# Mutating a minibinder against a GUN4 domain-containing protein

The target is a GUN4 domain-containing protein from Nostocales, an order of cyanobacteria; the sequence may represent a single domain. All structures and binding effects described here are computed, not measured.

Target sequence: MTAELTLVSHTSGIDYRKLQELLAEQKWQEADRETYSTMLKICEREEEGWLDDGEIKRFPRHDLYIINKLWVQYSEGRFGFSVQQRIWQAKKDCKRFAYKVGWLPSLVNHEWVKYEEYTFSLDAPKGHFPSICRLVGLDSTNLSGVQHRVKIFLSRY

Starting binder, 66 residues: QLSPRMKELLKQLLYEEDDEAVAKIMKELRKEEGLDDDDDDDEEGYEINPDDFFYYMDMVNELLNQ

Predicted starting complex, target first:
Amino acid sequence: MTAELTLVSHTSGIDYRKLQELLAEQKWQEADRETYSTMLKICEREEEGWLDDGEIKRFPRHDLYIINKLWVQYSEGRFGFSVQQRIWQAKKDCKRFAYKVGWLPSLVNHEWVKYEEYTFSLDAPKGHFPSICRLVGLDSTNLSGVQHRVKIFLSRY
Amino acid sequence: QLSPRMKELLKQLLYEEDDEAVAKIMKELRKEEGLDDDDDDDEEGYEINPDDFFYYMDMVNELLNQ
């Protein structure tokens, strides 16, 4: 007997059925956009377009769990926060992490991959989605701020 | 079948926002399962272990479906 994934967050009240449907249909870009916008909505940061330290530290764990299970389940284990966390633990360096998951094109270039140039398929690097670098205030010239917030985010689980 | 104490700890885990508290809840959950309940576990390890977090959140999900 395997329990179904609960799709309504008991913390935020968000219904993740739309995200589930996008992932089931392999609409990777739309699913990533849905994840991004939903996380901003939960924190009421849609206008700012990114989460600062406080919002990251308070982000509801039930929502993180649901989002992760959906991404892992529908990507055959290639995508999800838990996949990113495993890569982060192995690298413990934002630049190497970002390169490994495909958000940075080289270890010597500080210009982030443009979103429209991401690989929206299962051929993408493991951990490519969700694109949390965009959530945590991506700055093409300042990796230290992003490194701090990525560390905080991936330490929540 | 989850014990009443396990159910209580899992409900706490679901709503807890503080990282240190979450790590302590997961430590108690491991103890209830008979894992790592030896005295080798000193209190220095309140860092969240991601494998434990998702493992216990799977149990939370099962509890929510009952």

The target's site combines an N-terminal loop (Ala3 to Thr11), a helical face bearing Arg61, His62, Tyr65 and Lys69, and a patch around Ser82, Arg86, Arg156 and Tyr157. The binder meets it with helix 4, parts of helices 1 and 2, and connecting loops. Mutations always refer to the binder. Each design is compared with the parent sequence, the best so far, and replaces it only if predicted to bind better.

## Design 1

The complex formed with Glu17Pro + Phe53Met + Phe54Tyr is likely tighter than with the parent sequence, and all three mutations carry forward. Loop residue Pro17 keeps a backbone hydrogen bond to target Arg156 but loses that to Arg61. In helix 4, Met53 inherits the packing against target Arg61 and Tyr157, while Tyr54 retains target Ser82 and Tyr157 but leaves Tyr65 and Asn68. These contacts do not explain the gain, although proline may stiffen the loop.

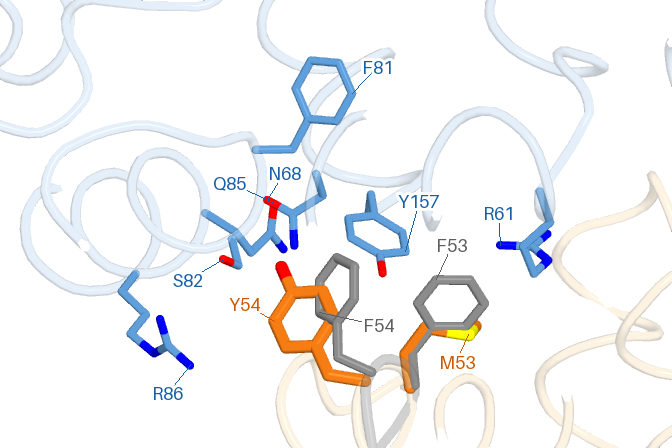
Phe54Tyr and Phe53Met near target Arg61, Ser82 and Tyr157, with old side chains gray, new ones orange and target residues blue. Here and below, any dashes link polar atoms that lie close in one sampled model; a bond that most other predictions lack is treated as absent in the text.

## Design 2

The binder carrying Met53Asp + Tyr54Ser + Leu64Thr is predicted to underperform the parent sequence greatly and is dropped. No reliable bound structure emerges. These helix 4 positions previously pack against target Arg61 and Tyr157 (Met53), Ser82 and Tyr157 (Tyr54), and His10 and His62 (Leu64). Making all three small and polar may remove too much nonpolar surface at once.

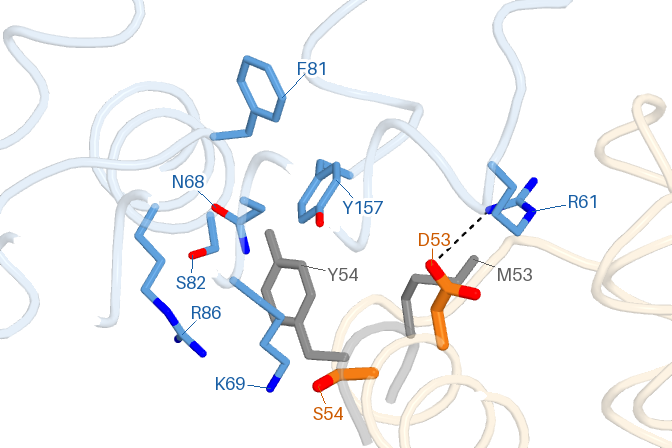
Tyr54Ser and Met53Asp near target Arg61, Ser82 and Tyr157.

## Design 3

With Leu13Trp + Asp58Val + Leu64Ser, predicted affinity falls sharply, so the parent sequence stays. The binder's placement becomes uncertain. Valine cannot reproduce Asp58's hydrogen bond to target Tyr65 or salt bridge to Lys69, a plausible cost. Serine also shortens Leu64's reach toward target His10 and His62, while tryptophan adds bulk in helix 1, where Leu13 only grazes target Arg61.

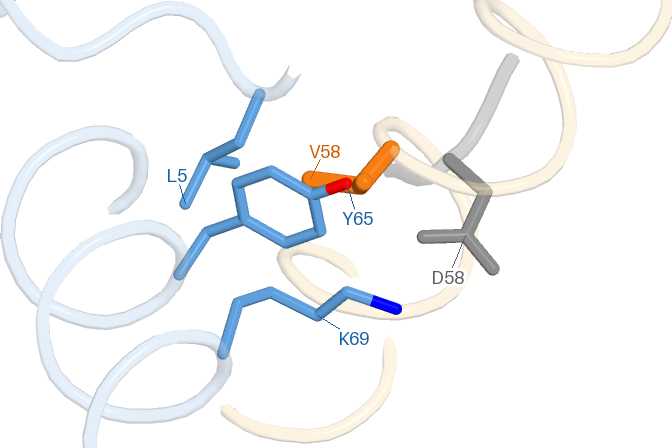
Asp58Val, overlaid on the parent's pose, near target Tyr65 and Lys69.

## Design 4

Leu13Phe + Tyr15Pro + Met57His modifies helices 1 and 4, and computed affinity drops steeply. The design has no dependable docking arrangement and is discarded. Tyr15 only brushes target His10 and Thr11, but proline could disrupt its helix. Histidine brings polar atoms to where Met57 nestles against target Arg61, His62 and Tyr65, possibly a poor match.

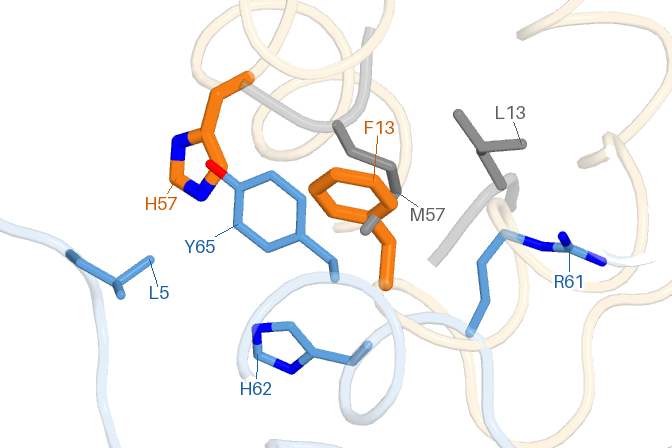
Met57His and Leu13Phe, overlaid on the parent's pose, near target Arg61, His62 and Tyr65.

## Design 5

Compared with the parent sequence, Leu13Pro + Pro17Ala + Val22Leu produces much looser predicted binding and is rejected. The complex cannot be modelled reliably. Proline may break helix 1, alanine relaxes the loop whose backbone bonds to target Arg156, and leucine may crowd the spot in helix 2 where Val22 meets target Arg61.

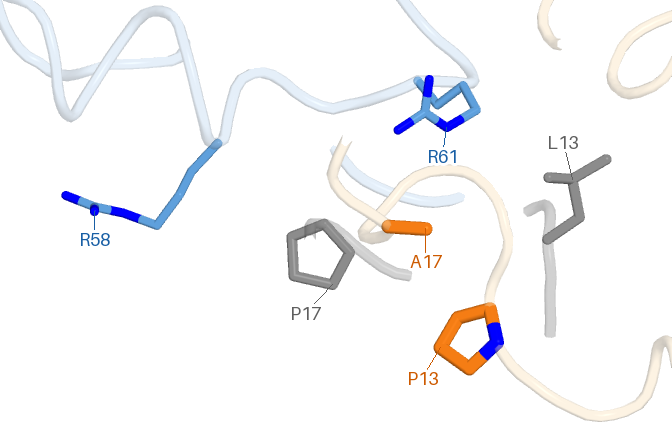
Pro17Ala and Leu13Pro, overlaid on the parent's pose, near target Arg58 and Arg61.

## Design 6

There is reason to expect that Asp51Glu + Tyr54Phe + Glu62Lys makes binding much weaker, and it is set aside. No clear binding mode remains. Glutamate lengthens the acid paired with target Arg86, phenylalanine restores the starting residue, and lysine reverses a charge at the interface's edge, near target Ala3. The parent's contacts do not identify the cause.

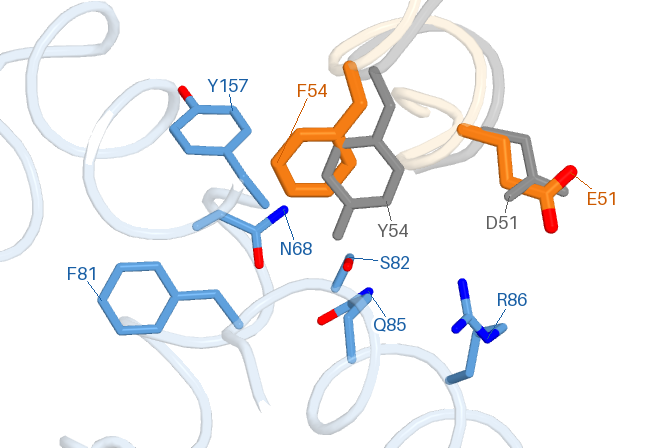
Tyr54Phe and Asp51Glu near target Ser82, Arg86 and Tyr157.

## Design 7

The complex bearing Glu16Met + Val22Phe + Pro50Asp is likely far looser, leaving the parent sequence in place. Its geometry is unresolved. Glu16 makes only glancing contact with target Arg61, whereas Val22 rests against it, so phenylalanine may be too large there. Aspartate replaces the rigid Pro50 ring that lies against target Gln85 at the start of helix 4.

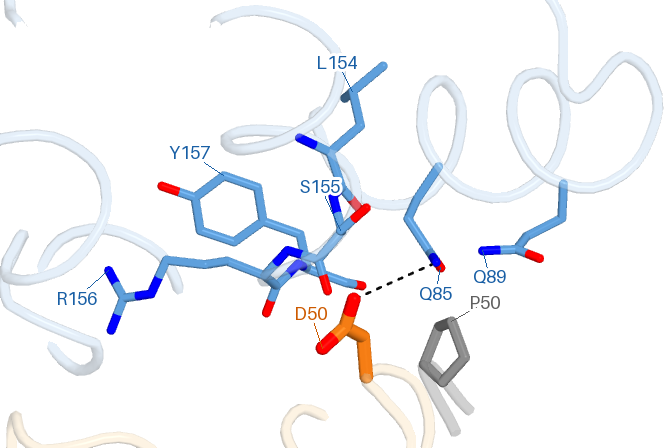
Pro50Asp near target Gln85, Arg156 and Tyr157.

## Design 8

The binder carrying Asp19Gln + Tyr54His + Asn61Ile is expected to fall far short of the parent sequence and is not kept. It finds no convincing position on the target. Glutamine neutralizes Asp19's salt bridge to target Arg156, and histidine shrinks the ring beside target Tyr157. Isoleucine cannot supply binder Asn61's hydrogen bonds to target Glu4's backbone and Thr6. Either polar loss could matter.

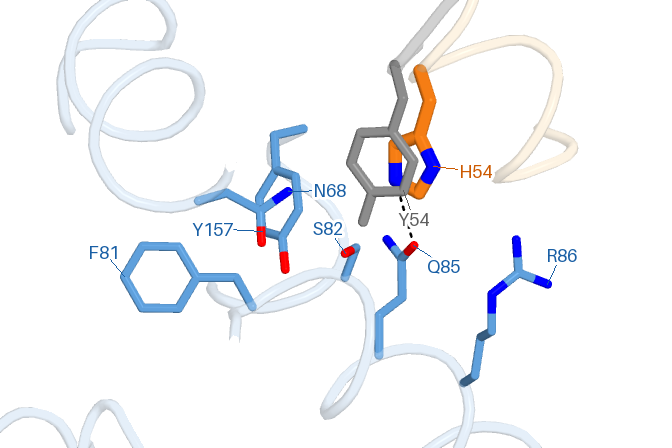
Tyr54His near target Ser82, Arg86 and Tyr157.

## Design 9

When Glu16Gln + Tyr54Lys + Asn61Thr enters the binder, modelled affinity falls markedly and the design is dropped. The bound orientation is uncertain. Position 16 is peripheral, but lysine at 54 puts positive charge near target Arg86, inviting repulsion. Threonine, though polar, may be too short to replace asparagine's bonds to target Glu4 and Thr6.

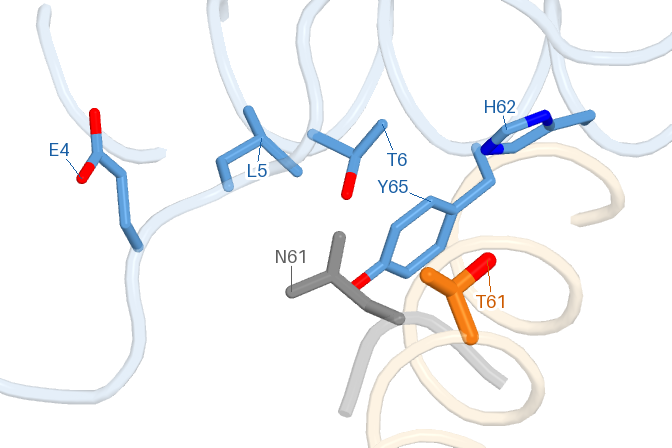
Asn61Thr, overlaid on the parent's pose, near target Glu4, Leu5 and Thr6.

## Design 10

Through Tyr15Leu + Asp58Glu + Asn65Gln, the binder loses much of its predicted affinity, so the parent sequence stands. No trustworthy complex results. Leucine removes the ring near target His10. The other mutations preserve chemistry but add length, perhaps misaligning Asp58's links to target Tyr65 and Lys69 and binder Asn65's hydrogen bonds to target Glu4 and Thr6.

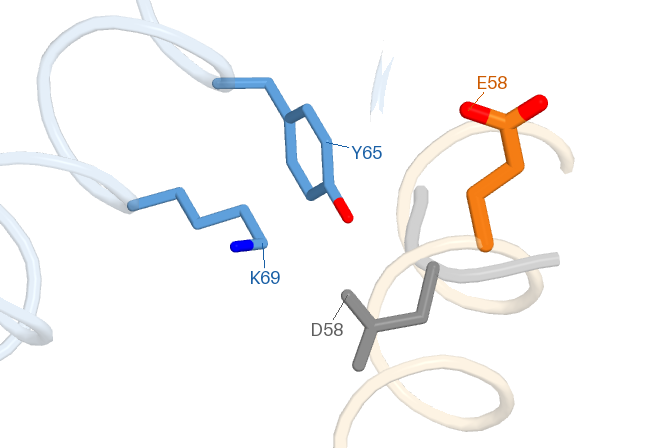
Asp58Glu near target Tyr65 and Lys69.

## Design 11

Tyr54Phe + Met57Tyr + Asn61Asp gives far looser computed binding than the parent sequence and is discarded. The binder cannot be placed with confidence. Position 54 loses its hydroxyl, while 57 gains a hydroxyl-bearing ring against target Arg61, His62 and Tyr65, where a polar tip may fit poorly. Aspartate at 61 lacks the amide donor suited to the target's backbone carbonyls.

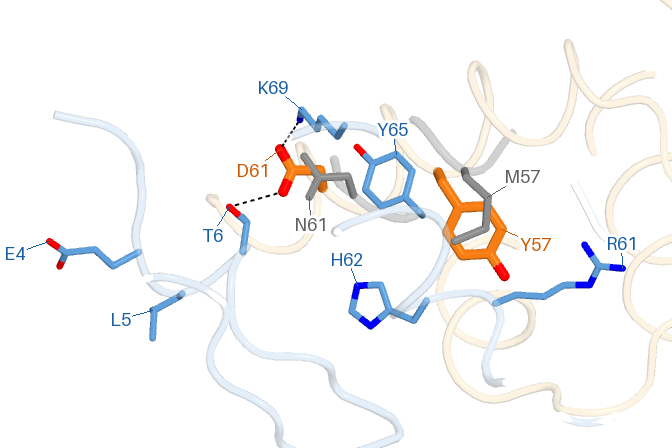
Asn61Asp and Met57Tyr near target Glu4, Thr6, His62 and Tyr65.

## Design 12

Leu14Ile + Tyr15Asn + Asp19Val is expected to weaken binding substantially and does not carry forward. No well-defined complex is obtained. Isoleucine reshapes the helix 1 surface touching target His62, and asparagine removes the ring beside target His10 and Thr11. Valine cannot pair with target Arg156, which may be the larger cost.

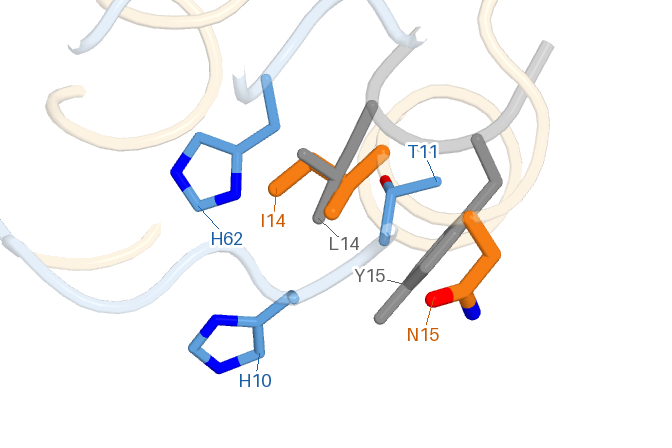
Leu14Ile and Tyr15Asn, overlaid on the parent's pose, near target His10, Thr11 and His62.

## Design 13

The complex with Tyr15His + Asp19Gly + Asp58Ala is likely much looser, and the parent sequence remains. The modelled arrangement is unreliable. Histidine keeps a ring near target His10, but the acids that pair with target Arg156 and Lys69 both disappear, suggesting that charge complementarity matters.

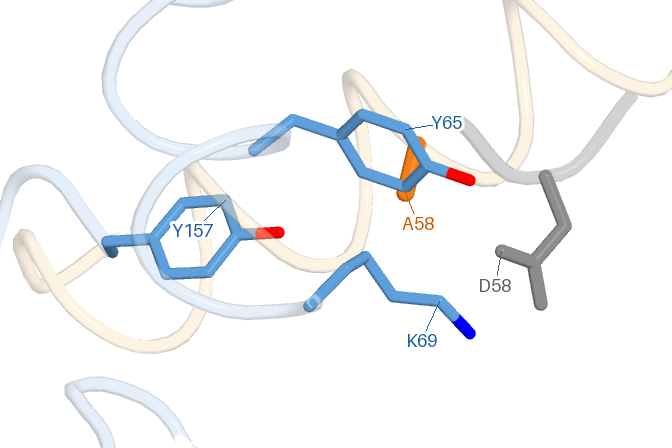
Asp58Ala, overlaid on the parent's pose, near target Tyr65 and Lys69.

## Design 14

The binder carrying Leu14Arg + Tyr54Phe + Asn61Lys is predicted to trail the parent sequence by a wide margin and is rejected. Its docking is ambiguous. Besides losing the Tyr54 hydroxyl, it places long cations where Leu14 meets target His62 and where binder Asn61 meets target Leu5 and Tyr65. Neither seems suited to close packing on this basic surface.

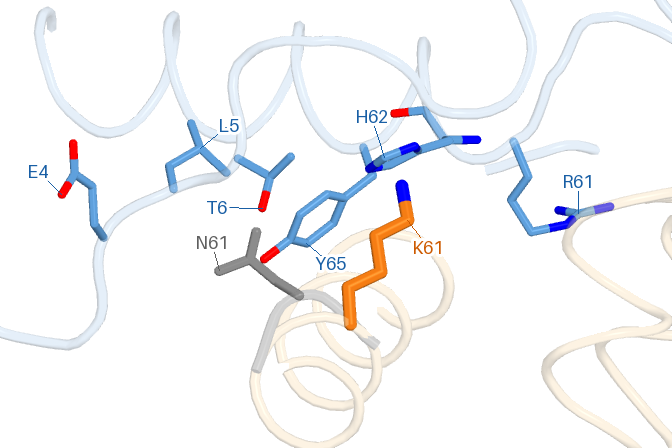
Asn61Lys, overlaid on the parent's pose, near target Leu5, Thr6 and Tyr65.

## Design 15

With Leu13Met + Asp51Glu + Asn61Gly, expected affinity falls steeply, and the design is set aside. No credible bound model emerges. Methionine is a mild change at a marginal contact, and glutamate again lengthens the partner of target Arg86. Glycine removes the side chain bonded to target Glu4 and Thr6 and may destabilize helix 4.

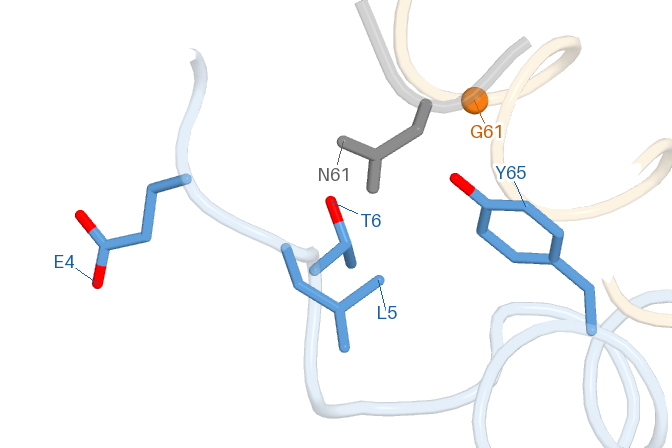
Asn61Gly, overlaid on the parent's pose, near target Glu4, Leu5 and Thr6.

## Design 16

Through Leu2Phe + Tyr54Asp + Met57Phe, predicted affinity rises greatly, and this becomes the parent sequence. Position 2 has no persistent target contact before or after. Asp54 trades packing against target Ser82 and Tyr157 for a hydrogen bond to Tyr157, and its charge plausibly suits nearby Arg86. Phe57 keeps methionine's partners, target Arg61, His62 and Tyr65, with a rigid, nonpolar ring that may fit them better.

Elsewhere, Leu14 gains packing with target His10, and Pro50 with target Ser82 and Arg86, while binder Asn65 loses its bond to target Thr6. No mutation can be credited alone.

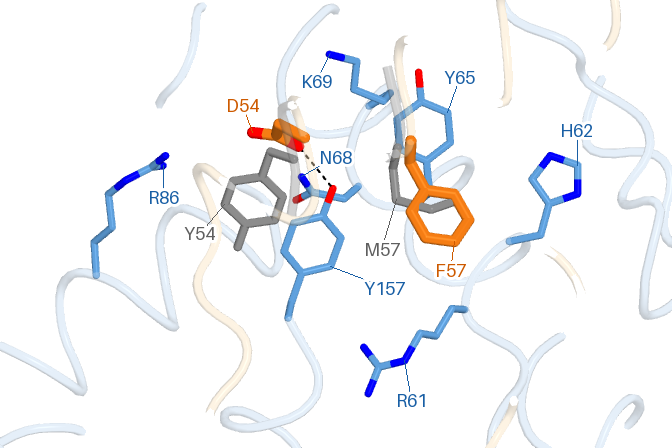
Tyr54Asp and Met57Phe near target Arg61, His62, Tyr65, Arg86 and Tyr157.

## Design 17

Lys11Gln + Val22Ala + Tyr55Arg produces tighter predicted binding than the parent sequence and is adopted. Positions 11 and 55 make no sustained target contact with either side chain. Ala22 still touches target Arg61, and its smaller size may let the neighbouring loop settle closer. The Glu16 and Pro17 backbones now hydrogen-bond to that arginine, Pro17 releases target Arg156, and Asp19 packs against Arg156. The individual contributions remain unresolved.

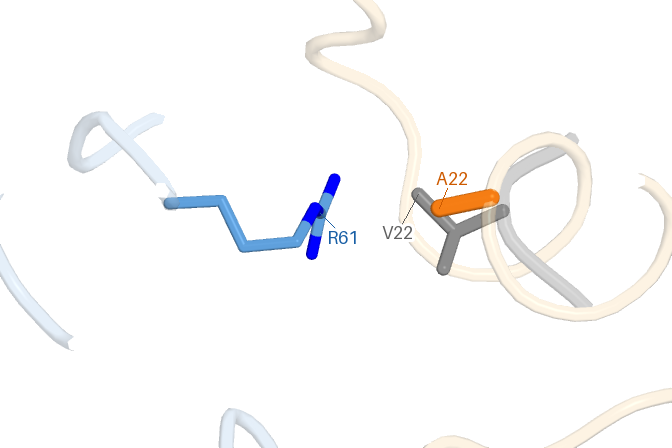
Val22Ala beside target Arg61.

## Design 18

There is reason to expect that Ile48Asn + Met53Phe + Asn61Asp makes binding weaker, so it is not adopted. Loop residue Asn48 loses isoleucine's packing against target Arg156 and Tyr157. Asp61 keeps its bonds to target Thr6 but loses that to Glu4's backbone, consistent with the missing amide donor, and Pro17 lets go of target Arg61. These losses apparently outweigh new contacts from Phe53 to target Tyr65, Asp54 to target Tyr157, and binder Asn65 to target Thr6.

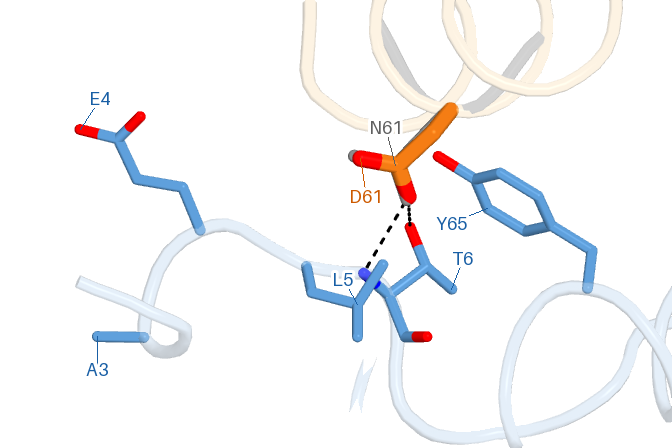
Asn61Asp near target Glu4, Thr6 and Tyr65.

## The final binder and what the target favors

Design 17 is the best overall, with a confidently modelled interface and much stronger predicted binding than the starting binder. It carries Leu2Phe + Lys11Gln + Glu17Pro + Val22Ala + Phe53Met + Phe54Asp + Tyr55Arg + Met57Phe.

Final sequence: QFSPRMKELLQQLLYEPDDEAAAKIMKELRKEEGLDDDDDDDEEGYEINPDDMDRYFDMVNELLNQ

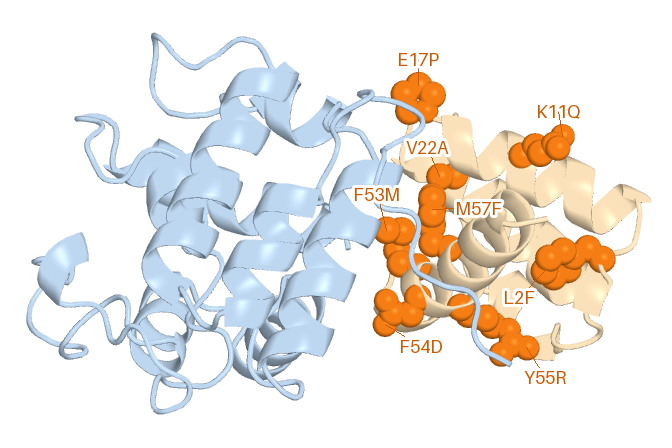
The final complex, with the target pale blue, the binder pale orange and side chains that differ from the start as orange spheres.

Because mutations are tested in groups, preferences at single positions are inferences. The predictions favor aspartates facing the target's basic residues: binder Asp19 against Arg61 and Arg156, Asp51 and Asp54 against Arg86, and Asp58 against Lys69. They favor nonpolar packing between these pairs, with binder Phe57 against target Arg61, His62 and Tyr65, and Ile48, Pro50 and Met53 around target Tyr157. Binder Leu14, Tyr15 and Leu64 surround target His10.

A small residue at binder position 22 appears to suit target Arg61, which also bonds to the backbone of binder residues 16 and 17. Asparagines at binder positions 61 and 65 provide amides for the target's N-terminal loop; every design replacing Asn61 is predicted to bind worse.

The predictions disfavor neutralizing or lengthening the interface aspartates, adding bulk at 22, placing polar rings at 57, putting cations at 14, 54 or 61, and introducing proline within helix 1.